Designing a minibinder for a Gongylonema pulchrum NR LBD domain-containing protein

A tryptophan near the N terminus is the most distinctive residue of the site studied here, a largely helical surface on an NR LBD domain-containing protein from Gongylonema pulchrum. The binder has 90 residues and meets it with two helices. All structures and binding outcomes below come from computation, and none has been measured.

Target sequence: MVAFSWLSVHLLHVVHQYDPVYQSLVLADGSRYKETRNNDPEQDERTQIYTELLGLAKTFYPLQLDNRQLALLSAFFIYNPENMKGSRAEVEKTQENIWMCLKSITESDDDDESPDLRSWAGLLSRVQQFQITVSEMRHFFLNKENIDAMRPLFLA

Starting binder: MDDDDDDDDEYFLIAMAFYKAAPKILKEIAPEVIKFIVEDMKKNGEDDKDVKEVAKTILKIMDEQIEEFFEEFYDFIEEFFDDDDDDDDD

Predicted structure:
């Protein structure tokens, strides 16, 4: 489903709204999620989803992705042959061009203090972790019983 | 209680917000992506014909992505309203 590609783009923007000062996600409704030990059984799945998103945000923040990298990474998620119908070969080739451009840009700017975190290998590792984690979340976003947990992620 | 109906209405609003925003975001992203790819390909000495062909393919797939996205949304609307819309409002 193409909608899964767009879920990945939306969640990428959610994790990019990470506030490192308070170690919290700034959600679409202006509220903040900060990880706490939480024994509320009614909130266990919600807490797990938000904690995983916060974890992804913490792993992405050191990358300091700029607008070019965010646009190319978003396009990489959108031009995904696994989620589209039509000519698989053309979609695969387009995604490869996007990916190689992202690699080229990332390697050109690879001169900072933390090369392991901001290198291409570091970006690749975090993108792979992001995709696995978001793929495991898909069922949560398809279940309308989770609407209260979804609202702060999508609605102001 | 009609808690399920209220949850369905909110779930529909979230879906509408998501499906309304995504094609707009794609139309904003694709020109920037084309710009970055074109610049990178020219930097690597790629022929102008090949650069133009990649740009055309990105735009073609963008149109296909938008069509598939709306097809999925229309399927969602049909499934969502089948519980409430068996009466055929038209």
């Amino acid at each position: 489903m193409v909608a899964f590609s767009w879920l990945s783009v939306h969640l990428l923007h959610v994790v990019h709204q990470y506030d490192p000062v308070y170690q919290s996600l700034v959600l679409a409704d202006g509220s903040r999620y900060k990880e706490t030990r939480n024994n509320d059984p009614e909130q266990d799945e919600r807490t797990q989803i938000y904690t995983e998103l916060l974890g992804l945000a913490k792993t992405f923040y050191p990358l300091q992705l700029d607008n070019r990298q965010l646009a190319l990474l978003s396009a990489f998620f959108i031009y995904n042959p696994e989620n589209m119908k039509g000519s698989r070969a053309e979609v695969e080739k387009t995604q490869e061009n996007i990916w190689m451009c992202l690699k080229s840009i990332t390697e050109s700017d690879d001169d900072d203090e933390s090369p392991d975190l901001r290198s291409w290998a570091g970006l690749l590792s975090r993108v792979q972790q992001f995709q696995i984690t978001v793929s495991e979340m898909r069922h949560f976003f398809l279940n309308k019983e989770n609407i209260d947990a979804m609202r702060p992620l999508f609605l102001a | 209680m009609d808690d399920d109906d209220d949850d369905d209405d909110e779930y529909f609003l979230i879906a509408m917000a998501f499906y309304k925003a995504a094609p707009k975001i794609l139309k904003e992203i694709a020109p920037e992506v084309i710009k970055f790819i074109v610049e990178d390909m020219k930097k690597n000495g790629e022929d102008d014909k090949d650069v133009k062909e990649v740009a055309k393919t990105i735009l073609k797939i963008m149109d296909e992505q938008i069509e598939e996205f709306f097809e999925e949304f229309y399927d969602f609307i049909e499934e969502f309203f089948d519980d409430d819309d068996d009466d055929d409002d038209d």

1. The first trial makes the changes A21R and D40F in the binder's first helix. Ala21 has no steady contact, while Asp40 rests on target Cys101 and hydrogen bonds to Ser104. Predicted binding after these changes is better than that of the starting design, and both are kept. Phe40 lies across target Met100, Cys101 and Ser104, and Arg21 grazes target His10. An aromatic ring probably suits this mostly nonpolar patch better than a carboxylate, although the two contributions cannot be separated.

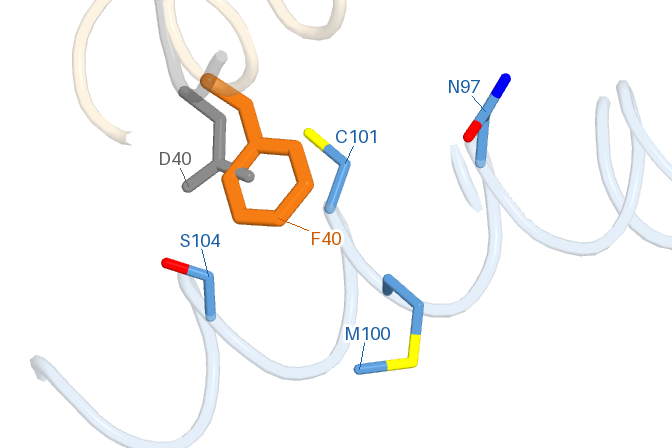
D40F beside target Asn97, Met100, Cys101 and Ser104, with the old side chain gray, the new one orange and the target's residues blue. These views use one predicted model apiece and draw its polar contacts as dashes; the description keeps to bonds found in a majority of the models.

2. E10L is paired with Q65A. Binder Glu10 touches target Ile147 and forms a salt bridge with Arg151. Gln65, in the second helix, contacts target Val2, Ile78 and Met84 and hydrogen bonds to the Ile78 backbone. This variant is expected to bind far more weakly than the best design so far. The model cannot place it reliably, so its contacts are unknown, but losing a charge pair and a backbone hydrogen bond together is a plausible cause.

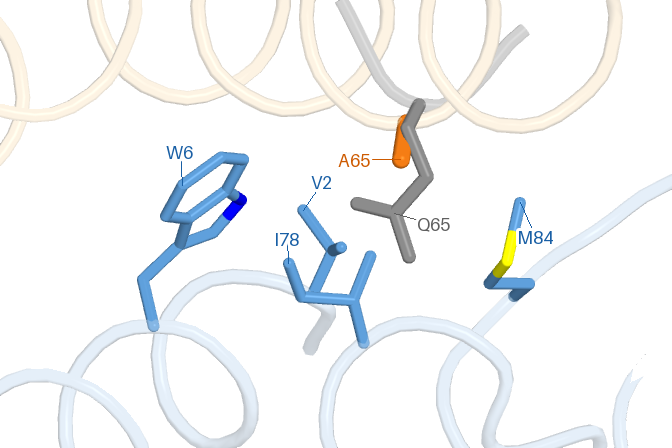
Q65A with target Val2, Trp6, Ile78 and Met84.

3. F18L accompanies Q65A. Binder Phe18 sits among target Ala3, Trp6, Leu7 and Phe154, while Gln65 holds the contacts around target Ile78. Under these changes, predicted binding is much worse. Again no dependable arrangement emerges. Both side chains shrink, which may leave gaps on both helices.

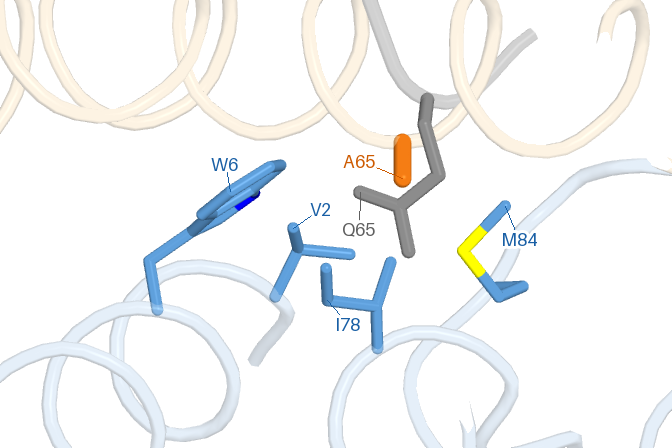
Q65A and the surrounding target residues Val2, Trp6, Ile78 and Met84.

4. The next changes are A22V and V54I. Binder Ala22 lies against target Trp6, and Val54 only brushes target Asn97. This binder is predicted to bind far more weakly than the best design so far. Val22 stays on Trp6 and Ile54 meets target Lys93, but binder Phe18, Ile29 and Ile37 lose target Ala3, Ser74 and Cys101 respectively. Both new residues are beta-branched, a shape that helices accommodate less readily, and they may shift the binder's seating.

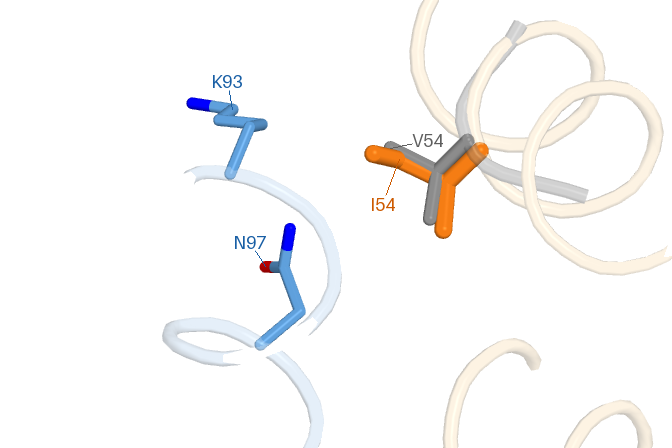
V54I with target Lys93 and Asn97.

5. E68P and E71D alter the second helix. Binder Glu68 touches target Val2 and Lys85 and hydrogen bonds to the Lys85 backbone, while Glu71 just reaches that lysine. Modelled binding after these changes is far worse than that of the best design so far. Pro68 retains only Lys85, Asp71 has no steady partner, and binder Gln65 loses its hydrogen bond to target Ile78. Proline probably distorts the helix where it passes this target loop.

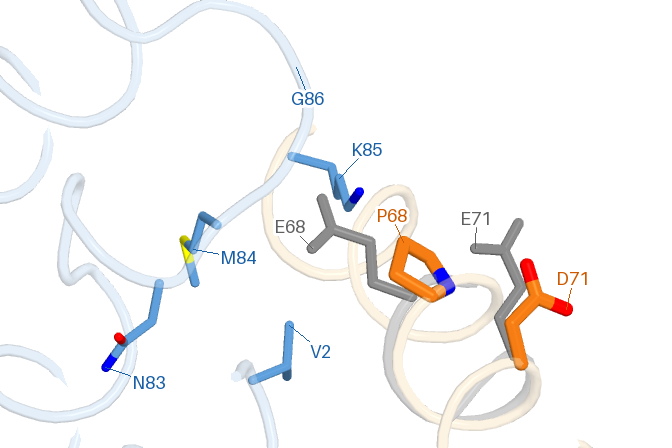
E68P and E71D near target Val2, Asn83, Met84, Lys85 and Gly86.

6. F18Y is combined with A22V, changing binder Phe18, which lies between target Trp6 and Phe154, and Ala22, which also touches Trp6. The variant is expected to bind much more weakly than the best design so far. Tyr18 keeps Trp6, Leu7 and Phe154 and hydrogen bonds to the backbone of target Ala3 and Leu7. Val22 still meets Trp6, but binder Leu26 no longer does. A buried hydroxyl may cost more than its bonds return, or valine may crowd the tryptophan.

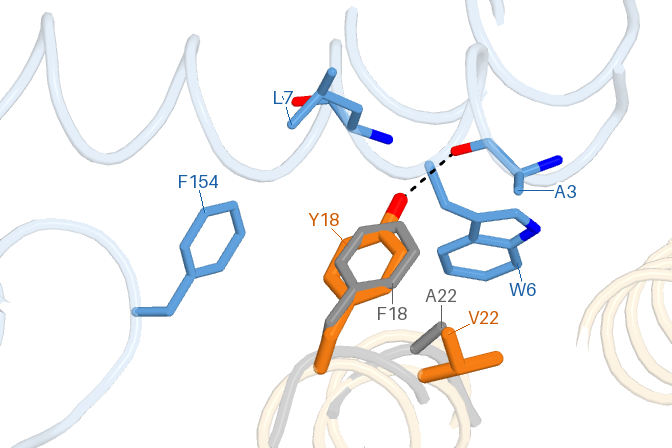
F18Y and A22V with target Ala3, Trp6, Leu7 and Phe154.

7. This trial combines F36A, V54L and E68M. Binder Phe36 rests on target Arg68 and Leu72, Val54 skims target Asn97, and Glu68 contacts target Val2 and Lys85. Under these changes, computed binding is better, and all three are carried forward. Ala36 keeps Leu72, Leu54 settles against Asn97, and Met68 gives up the backbone hydrogen bond but touches Val2, Met84 and Lys85. Binder Glu32, Thr57 and Ile58 also gain packing against target Ala71, Glu90 and Tyr79 respectively. Closer nonpolar fit along the second helix is a likely explanation, though no single change can take the credit.

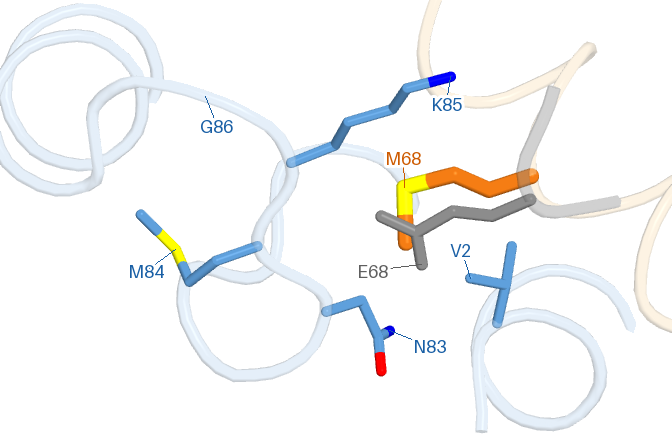
E68M with target Val2, Asn83, Met84, Lys85 and Gly86.

8. Y11M and F18L replace two aromatic residues in the first helix. Binder Tyr11 lies against target Lys144, Ile147 and Met150 and hydrogen bonds to the Phe141 backbone, while Phe18 spans target Trp6 and Phe154. This binder is expected to bind far more weakly than the best design so far. Met11 preserves the packing without the hydrogen bond, and Leu18 makes only glancing contact with target Trp6, His10 and Phe154. Leucine seems too small to fill the space the ring occupied.

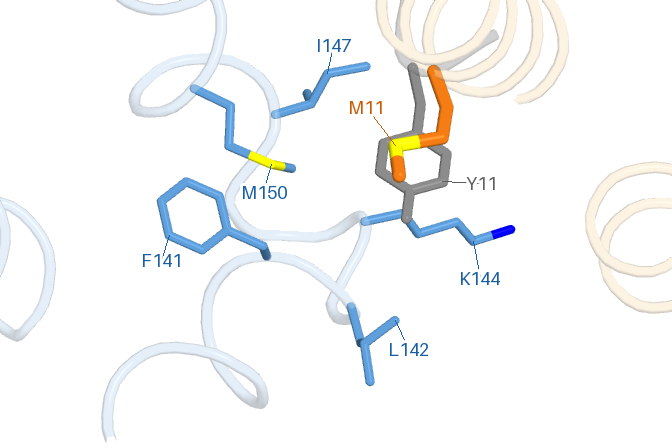
Y11M with target Phe141, Leu142, Lys144, Ile147 and Met150.

9. E10L, I58L and M68E are made together. Binder Glu10 pairs with target Arg151, Ile58 touches target Tyr79 and shares a backbone hydrogen bond with it, and Met68 covers target Val2, Met84 and Lys85. Predicted binding after these changes is far worse than that of the best design so far. With no trustworthy structure the cause is uncertain, although the salt bridge is necessarily gone.

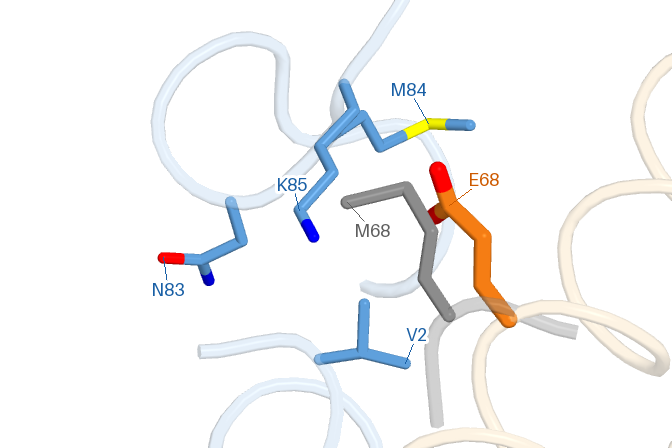
M68E with target Val2, Asn83, Met84 and Lys85.

10. M68E is joined by D7E and D83E. Binder Met68 rests on target Val2, Met84 and Lys85, Asp7 touches target Ile147, and Asp83 has no steady contact. The variant is predicted to show much weaker binding than the best design so far. Glu7 keeps Ile147 and Glu83 remains free, while Glu68 regains the hydrogen bond to Lys85 but loses Met84. Binder Glu10 also comes near the like-charged target Asp148. The other two changes being conservative, the result suggests a preference for methionine at position 68, without isolating it.

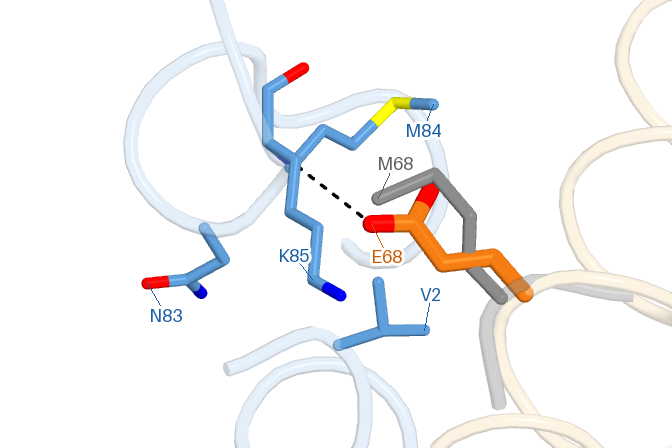
M68E beside target Val2, Asn83, Met84 and Lys85.

11. Y11M, L26I and V33T all fall in the first helix. Binder Tyr11 bonds to the backbone of target Phe141, Leu26 touches target Trp6, and Val33 lies on target Ala71 and Leu72. Under these changes, modelled binding is far worse. Met11 lacks the hydrogen bond, Ile26 stays on Trp6, and Thr33 exchanges its packing for a hydrogen bond to the Ala71 backbone. Binder Ile14 and Phe18 lose target Met150 and Ala3 respectively, suggesting that the helix sits less snugly.

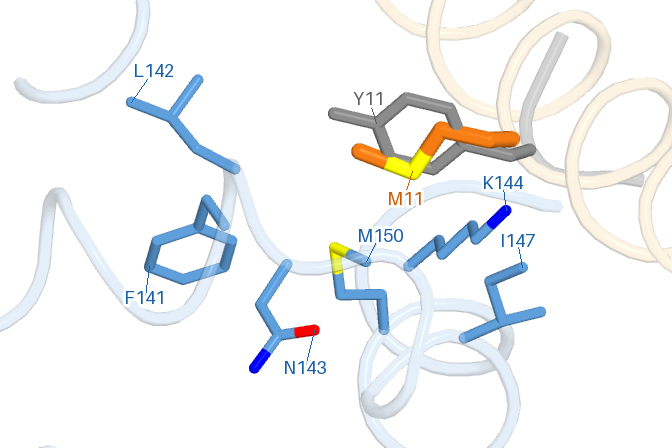
Y11M with target Phe141, Leu142, Asn143, Lys144, Ile147 and Met150.

12. F18L, I37L and Q65A are tried together. Binder Phe18 contacts target Ala3, Trp6, Leu7 and Phe154, Ile37 contacts target Ile98 and Cys101, and Gln65 now rests on target Ile78. This binder is predicted to bind much more weakly than the best design so far. Leu18 touches only target His10 and Phe154, Leu37 adds target Asn97, and Ala65 meets target Met84 instead of Ile78. Binder Tyr11 also loses its hydrogen bond. The smaller side chains probably leave the area around Trp6 and Ile78 poorly filled.

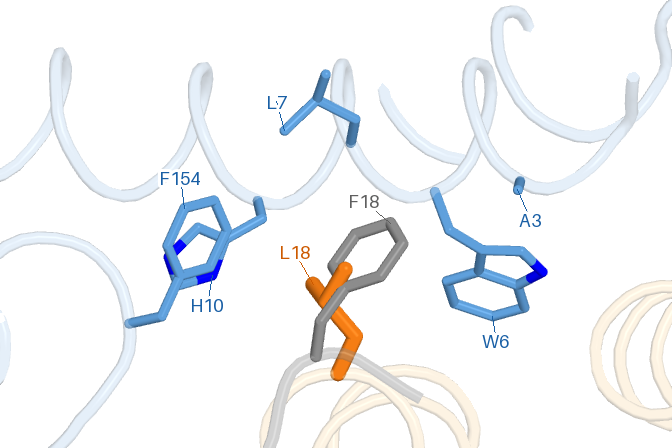
F18L with target Ala3, Trp6, Leu7, His10 and Phe154.

13. E10L is paired with F18L. Binder Glu10 contacts target Ile147 and Arg151, and Phe18 bridges target Trp6 and Phe154. Computed binding after these changes is far worse than that of the best design so far. Leu10 keeps only Ile147, and Leu18 reaches only target His10. The unchanged binder Tyr11 loses target Phe141, Lys144 and Met150, so this end of the helix appears to loosen as a unit.

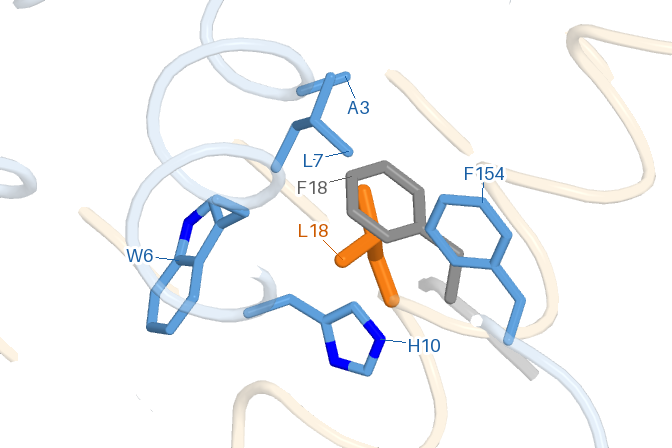
F18L among target Ala3, Trp6, Leu7, His10 and Phe154.

14. Y11M is combined with I37L. Binder Tyr11 reaches target Phe141, Lys144, Ile147 and Met150, while Ile37 sits on target Ile98 and Cys101. The variant is expected to bind more weakly than the best design so far. Met11 keeps only Ile147 and Met150, while Leu37 retains its predecessor's partners and adds target Asn97. Losing the tyrosine's ring and hydroxyl is the likelier cause. The decline is milder than in trials 8 and 11, hinting that the accompanying changes mattered there.

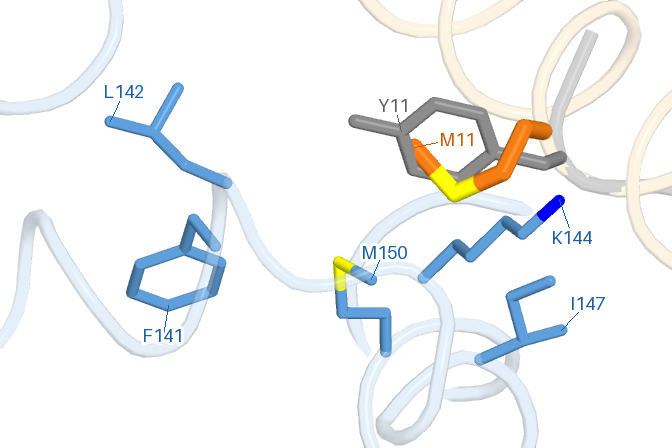
Y11M beside target Phe141, Leu142, Lys144, Ile147 and Met150.

15. This trial makes A17L, E64M and E72Q. Binder Ala17 grazes target Phe154 and Leu155, and Glu64 has no steady contact. Glu72 touches target Met1 and Val2 and hydrogen bonds to the backbone of Val2 and Ala3. Under these changes, predicted binding is much worse. Leu17 meets Phe154 and Met64 meets target Met84, but Gln72 has no lasting contact, and binder Tyr11 loses Phe141 and Met150. A carboxylate may suit the exposed backbone amides at the start of the target's helix better than a neutral side chain, though Leu17 could also be displacing the binder.

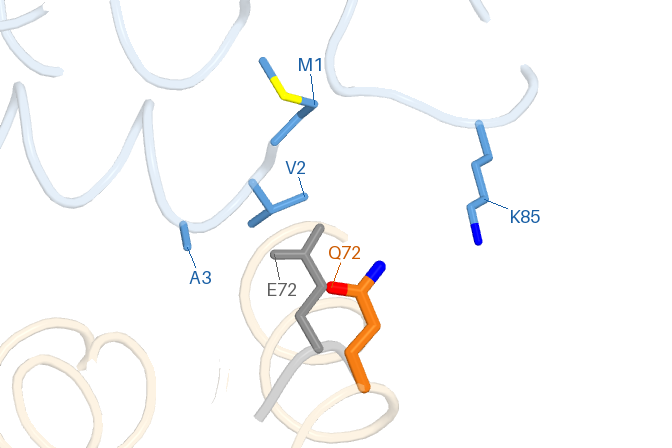
E72Q with target Met1, Val2, Ala3 and Lys85.

The best design overall comes from trial 7 and carries A21R, F36A, D40F, V54L and E68M. It is predicted to bind far better than the starting design, and its interface is modelled with confidence, including a hydrogen bond from binder Arg21 to target His10.

Final binder: MDDDDDDDDEYFLIAMAFYKRAPKILKEIAPEVIKAIVEFMKKNGEDDKDVKELAKTILKIMDEQIEMFFEEFYDFIEEFFDDDDDDDDD

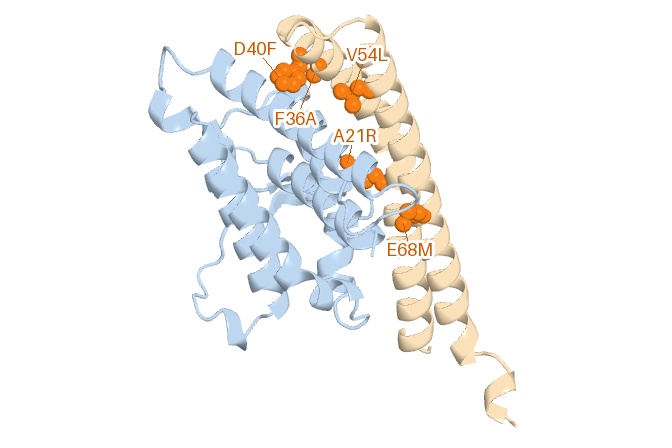
The whole final complex, with the target pale blue, the binder pale orange and the side chains that differ from the start as orange spheres.

For this target, the predictions favor a nonpolar core with polar anchors at its edges, though every preference is inferred from combined changes. On the binder's first helix, they favor phenylalanine at 18 between target Trp6 and Phe154, a small residue at 22, tyrosine at 11 to reach the target Phe141 backbone, and glutamate at 10 opposite target Arg151. Phenylalanine at 40 covers target Met100 and Cys101, while arginine at 21 and alanine at 36 belong to the improving combinations.

On the second helix, they favor leucine at 54 against target Asn97, glutamine at 65 against target Ile78, methionine at 68 over target Val2 and Met84, and glutamate at 72 by the target's N terminus. They argue against shrinking the aromatic residues at 11 and 18, removing the charges at 10 and 72, truncating Gln65, placing valine at 22 and introducing proline at 68. New contacts elsewhere do not appear to compensate when these established ones are lost.